Client: A helical glutamine stands out at this site on the HD domain-containing protein from Faecalibaculum rodentium, because my nanobody's framework, CDR2 and CDR3 all meet there.

The target is: MHPFLFGPGRHRPYNTDMNQSQYEALEEQILDAFAALSHPVLRREALRHTMRVIDMISLLHTDTPLWDRRTAALLHDTGKYLKNSPQHARTSAILCEQLLPEESGIAEAILHHSEKDRIHSPLAEDLKDADVLARWLDDPNRYQHPRLVTARNRLRAATIDSRSTEKQTD

The starting nanobody is: EVQLVESGGGLVQPGGSLTLSCAASGFTFSSYSLAWYRQAPGKKRELVAYINSRGLIIYMKSVKGRFTISRDNAKNSVYLQMNSLRAEDTAVYYCAASHETTVYRYWGQGTLVTVSS

The predicted pose of the binder on its target:
Amino acid sequence: MHPFLFGPGRHRPYNTDMNQSQYEALEEQILDAFAALSHPVLRREALRHTMRVIDMISLLHTDTPLWDRRTAALLHDTGKYLKNSPQHARTSAILCEQLLPEESGIAEAILHHSEKDRIHSPLAEDLKDADVLARWLDDPNRYQHPRLVTARNRLRAATIDSRSTEKQTD
Amino acid sequence: EVQLVESGGGLVQPGGSLTLSCAASGFTFSSYSLAWYRQAPGKKRELVAYINSRGLIIYMKSVKGRFTISRDNAKNSVYLQMNSLRAEDTAVYYCAASHETTVYRYWGQGTLVTVSS
């Protein structure tokens, strides 16, 4: 059993970060897999939610590397959409480890992203905040979450109002 | 006893082709994800190609379009067809089988592919 799937994330004096080329290769293939889902409501949810979490995690004021953040967002719900798993965070983290065996910090963030009342690595906290922000964008007048105020304060402030649901097209 | 046995590695010229095979035993093959990884000296292990029990296929960017992963559940085998081989494809290639809802993963011992004039 590899300890890095369920162990603490590794700080980066000895690992390389994800780079843009690695991210883009995964993005293309994961989004294609979501687009191929036969259930139209699930397909739409997978694409919209994932893209919104990617956007939100990219806009956070944080020290975590951009391409690690975007990768965590891209993969965080794959267990829900591609495997229909009731333990989606765990199943998503397992897929991340299989696809990216040397990126244990990303798998750790995905593993814990639903535990929003606890503190994990900086990347996990960024993913939790981005997930909350993405859900808030779906229903900004009704969505409530204890993390929401703090998460909104972490965005670059001028950007979020122009990206509200008023501009959505289906 | 779980076994994954790779075969098909060897020396090939640039532009050539090889087929790697991995024969599995000791677990319910059809319910596992299968993958090929590779590791060149001094480099981290990296995914080459992945196929799960439902047919989701993922390739690393540098091999997409040149390599094809497939599985044959009746023969408990996974394959990697490698076309248009390049010097940077030189590595030890490992077969892996991963349980889709737990951390269990089995590894083969590896097969060397050398792409050289």

Consultant: That glutamine is target Q98, numbering sequentially along each chain rather than by an antibody scheme. All structures and binding changes here are computed, not measured.

Client: The first mutant is Y59Q in CDR2, where the tyrosine's backbone hydrogen-bonds to target Q29. I claim it and the start are predicted to bind about equally. True or false?

Consultant: False; predicted binding is far worse. No reliable pose emerges. Glutamine has the same backbone, so that contact doesn't explain the loss.

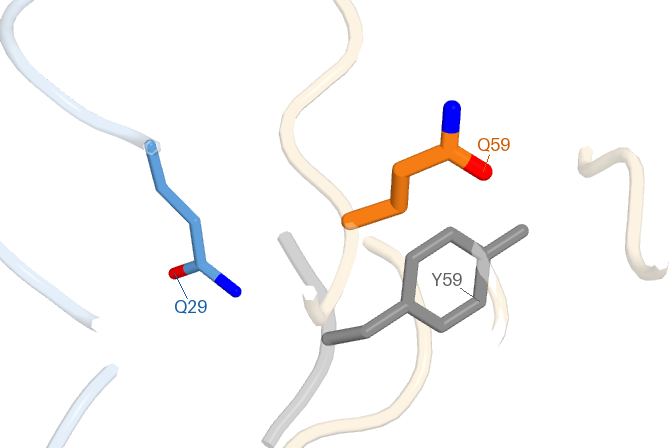
Y59Q beside target Q29, with the old side chain gray, the new one orange and target residues blue. Throughout, dashed lines are the polar contacts of just the one model drawn; the text counts only contacts that most of the models share.

Client: Is predicted binding gained or reduced with Y59S plus E100Q? E100, in CDR3, only grazes target K83, T91 and I94.

Consultant: Greatly reduced, with no dependable placement. Losing the tyrosine may be enough, but the substitutions can't be separated.

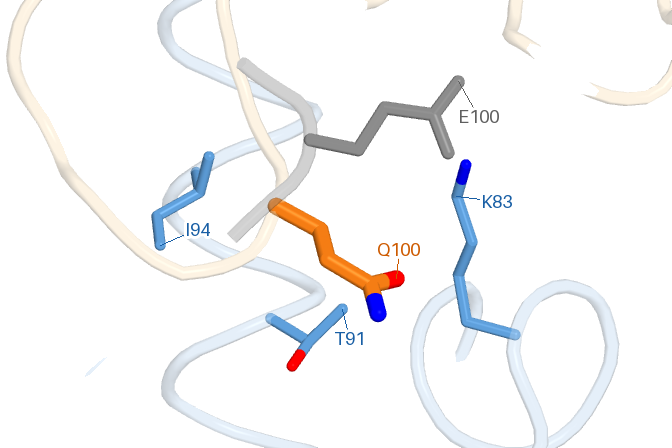
E100Q with target K83, T91 and I94.

Client: S33 in CDR1 just brushes target K83 and Q98. True or false: with S33D, the nanobody is no longer expected to bind as well as the running best.

Consultant: True, it is expected to bind less well. Its pose is uncertain. Perhaps a carboxylate is poorly accommodated here, despite the nearby lysine.

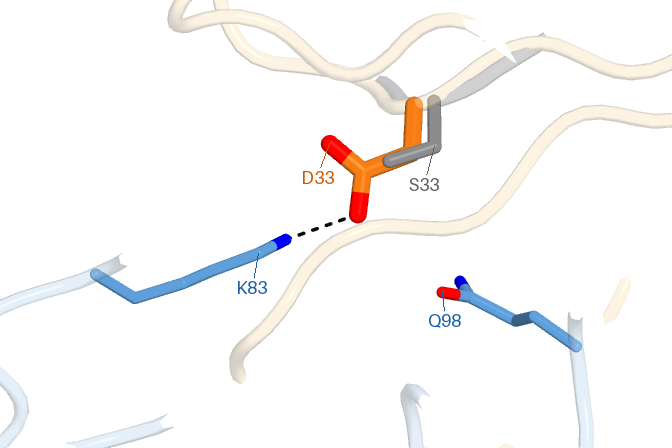
S33D with target K83 and Q98.

Client: Next come S98A and T101Y in CDR3. Binder S98 rests against target Q98, and T101's backbone hydrogen-bonds to target R90. Suppose I say predicted binding stays about equal?

Consultant: True, about equal, so neither is kept. A98 only skims Q98, while Y101 retains the bond to R90, plausibly because it needs no particular side chain.

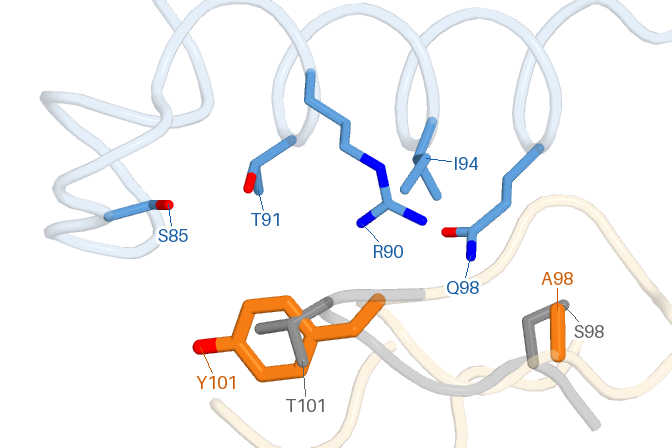
T101Y and S98A with target S85, R90, T91, I94 and Q98.

Client: Y59H puts a different ring at the position whose backbone binds target Q29. Is modelled binding gained or reduced?

Consultant: Sharply reduced, and the complex is unresolved. Histidine apparently can't replace tyrosine, which may support the local fold.

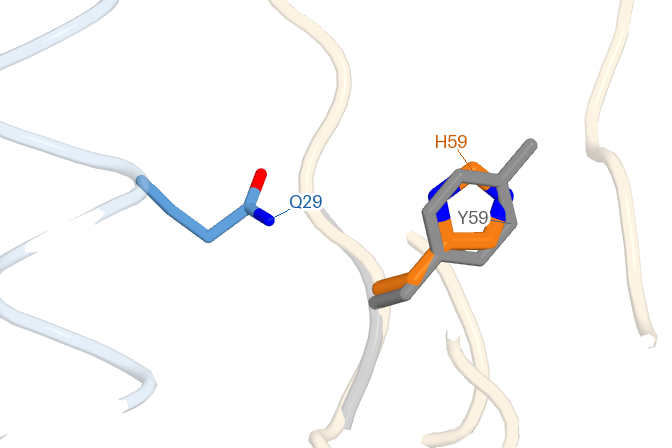
Y59H beside target Q29.

Client: Y50 in CDR2 lies against target L95, Q98 and L99 and hydrogen-bonds to Q98. True or false: Y50F weakens predicted binding.

Consultant: True, and by a lot. No trustworthy pose remains. Phenylalanine lacks the hydroxyl, so its hydrogen bond may matter in this particular sequence.

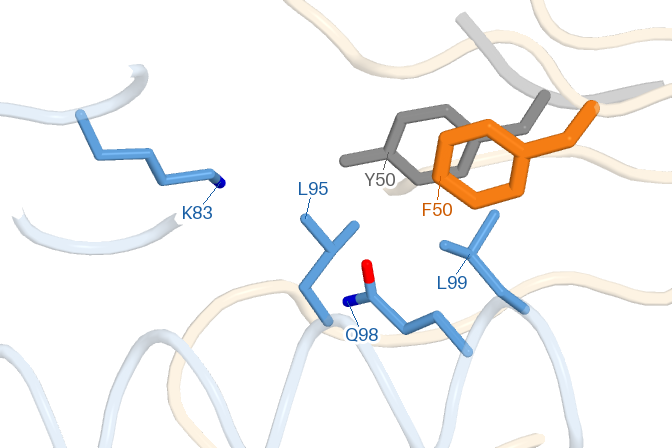
Y50F with target K83, L95, Q98 and L99.

Client: S33H changes the serine near target K83 and Q98, and comes with V103W in CDR3, where valine touches target L5. Is it true that this mutant and the running best are modelled to bind equally?

Consultant: False; it is modelled to bind far worse, without a settled position. Either larger side chain could crowd the interface, but neither is tested alone.

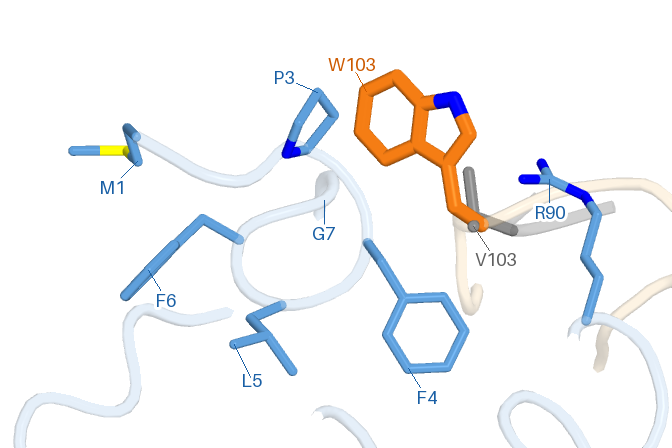
V103W with the target's N-terminal residues, including L5, and R90.

Client: I58 in CDR2 nestles against target Q29 and L99. Does I58Q raise or lower expected binding?

Consultant: It lowers it greatly, leaving no credible pose. A polar amide is probably a poor replacement for a hydrocarbon side chain against leucine.

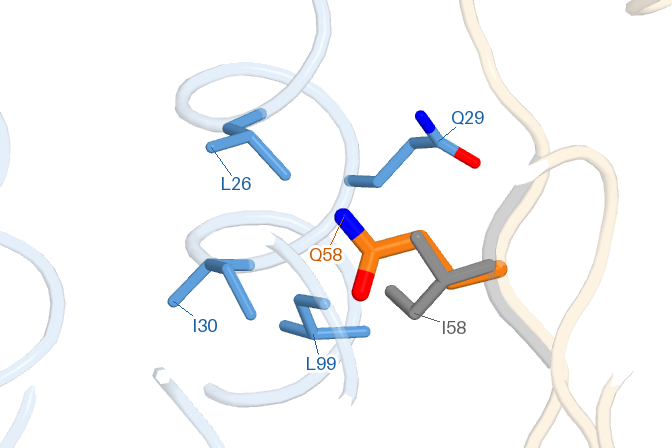
I58Q, overlaid on the earlier design's pose, with target L26, Q29, I30 and L99.

Client: True or false: S98D, replacing the serine against target Q98, falls short of the running best in predicted binding.

Consultant: True, far short. Its contacts can't be assigned reliably. A plausible cause is the cost of partly burying a negative charge.

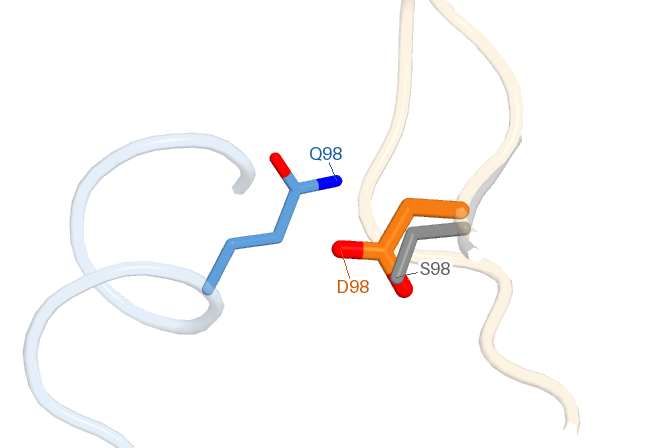
S98D, overlaid on the earlier design's pose, with target Q98.

Client: S98W replaces that same serine, together with E100V at the glutamate grazing target K83, T91 and I94. My claim is about equal predicted binding.

Consultant: False; the prediction is much worse, with no convincing arrangement. Tryptophan may be too bulky, or the glutamate's charge may be missed.

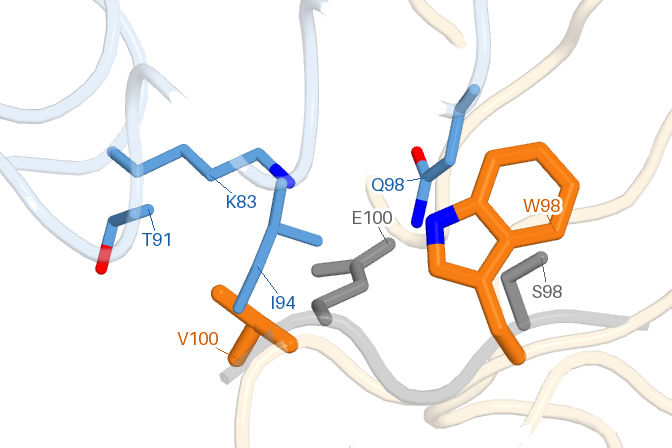
E100V and S98W, overlaid on the earlier design's pose, with target K83, T91, I94 and Q98.

Client: R105 in CDR3 forms a salt bridge with target E97. Is computed binding gained or reduced with R105T?

Consultant: Neither; it's about unchanged. T105 makes no lasting target contact, so the bridge seems to add little, as is common when water competes for charges. The start remains the running best.

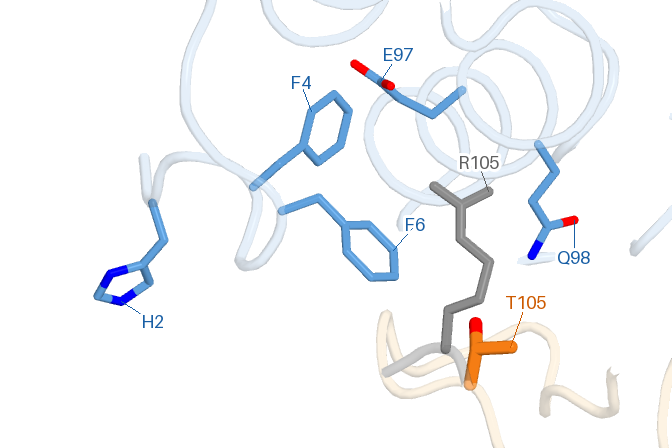
R105T with target H2, F4, F6, E97 and Q98.

Client: Now R54E with T101E. R54 in CDR2 lightly touches target L82, K83 and N84, and T101 has its backbone bond to target R90. True or false: predicted binding drops.

Consultant: False; it is predicted to bind better, and this becomes the running best. E54 forms a salt bridge with K83, while E101 keeps the R90 bond and adds a hydrogen bond to target T91. Reversing a like charge beside lysine could help, as could the added bond, but neither substitution can take sole credit.

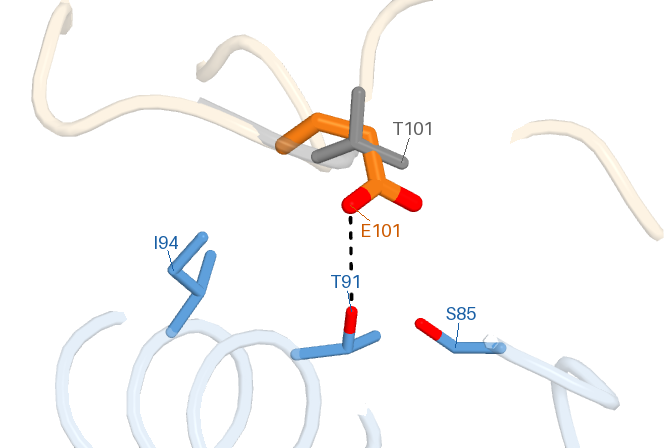
T101E with target S85, T91 and I94.

Client: On that background, S98H replaces the serine lying against target Q98. I claim the mutant and the running best are expected to bind about equally.

Consultant: False; the mutant is expected to bind better, and S98H is carried forward. H98 also sits against Q98. Its ring may offer the glutamine more surface than serine or alanine does, without aspartate's negative charge or tryptophan's bulk.

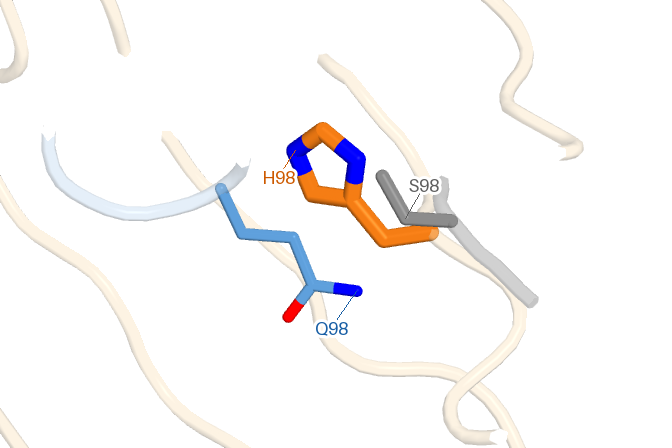
S98H beside target Q98.

Client: What about I58N with Y59Q? The isoleucine meets target Q29 and L99, and the tyrosine's backbone binds Q29. Is predicted binding gained or reduced?

Consultant: Heavily reduced, with no reliable pose. That fits the earlier losses with amides at either position, though their shares here are unknown.

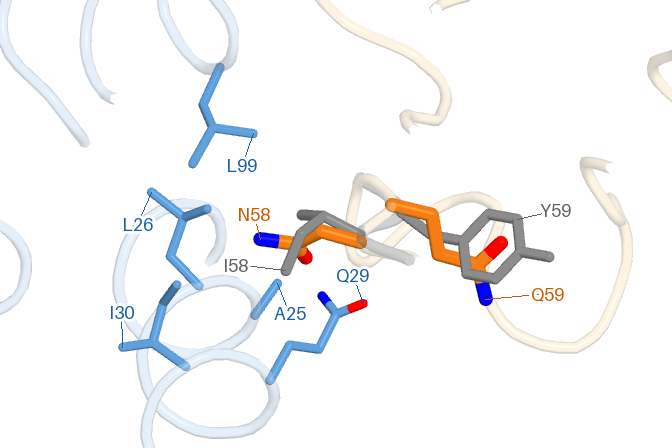
I58N and Y59Q, overlaid on the earlier design's pose, with target A25, L26, Q29, I30 and L99.

Client: Y50F returns on the current running best, where the tyrosine still contacts target L95, Q98 and L99 and hydrogen-bonds to Q98. True or false: modelled binding weakens.

Consultant: False; it is modelled to bind better now, and Y50F is kept. F50 loses the hydrogen bond but lies against the same residues. Perhaps R54E, T101E and S98H secure the pose enough to make the hydroxyl dispensable, letting a less polar ring suit the leucines. The contacts alone don't explain the reversal.

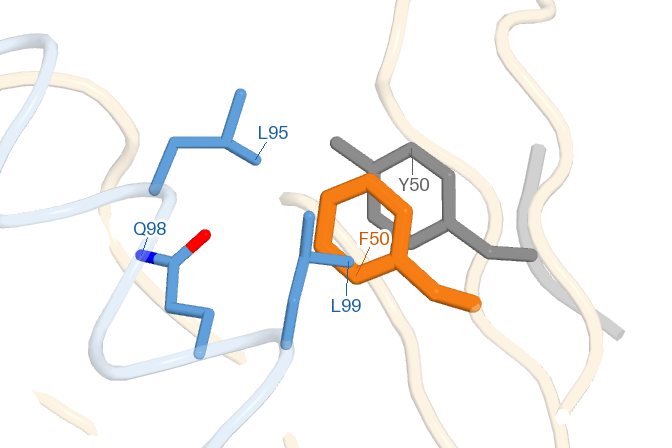
Y50F with target L95, Q98 and L99.

Client: Binder H99 in CDR3 hydrogen-bonds through its backbone to target Q98. Is it true that H99W leaves predicted binding about equal?

Consultant: False; predicted binding is far worse. The nanobody shifts, and W99 scarcely reaches Q98. Binder L56 now meets target L82 and L95, while binder K44 leaves target Y14. The larger ring probably doesn't fit the previous arrangement, and H99 stays.

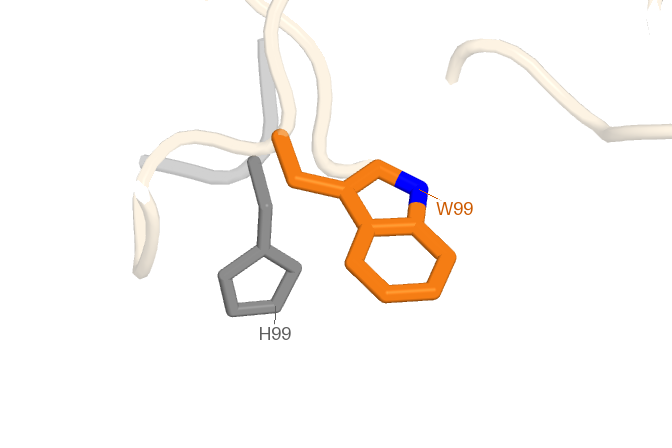
Close-up of H99W in the nanobody.

Client: Which design comes out best overall?

Consultant: The one carrying Y50F, R54E, S98H and T101E. It is predicted to bind far better than the start, with a confidently modelled interface.

Its sequence is: EVQLVESGGGLVQPGGSLTLSCAASGFTFSSYSLAWYRQAPGKKRELVAFINSEGLIIYMKSVKGRFTISRDNAKNSVYLQMNSLRAEDTAVYYCAAHHEETVYRYWGQGTLVTVSS

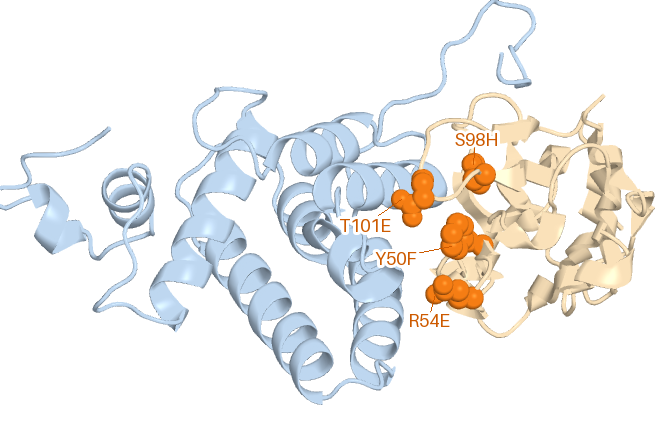
The whole final complex, with the target pale blue, the binder pale orange and side chains that differ from the start as orange spheres.

Client: So what does this target want from a binder?

Consultant: The predictions favor a close fit around target Q98 and hydrophobic cover for its neighbors L95 and L99. Binder Y37 hydrogen-bonds to Q98's backbone, H98 lies against that glutamine, and H99 binds it through its own backbone. Binder L47, F50 and I58 cover the leucine patch. The preferred side chains are histidine at 98 and 99, a hydrophobic one at 58, tyrosine at 59 and an aromatic ring at 50, with phenylalanine favored only in the improved background.

Around that center, the predictions favor complementary polar groups: the binder's E54 and E101, introduced as a pair, toward target K83 and T91. In the final model, binder E100 forms a salt bridge with K83, and framework K44 and R45 pair with target E103 and E102. Binder R105 looks dispensable.

They disfavor amides at binder position 58, glutamine or histidine at 59, aspartate at 33 or 98, and tryptophan at 99. Tryptophan at 98 or 103 is also suspect, though each appears only alongside another substitution.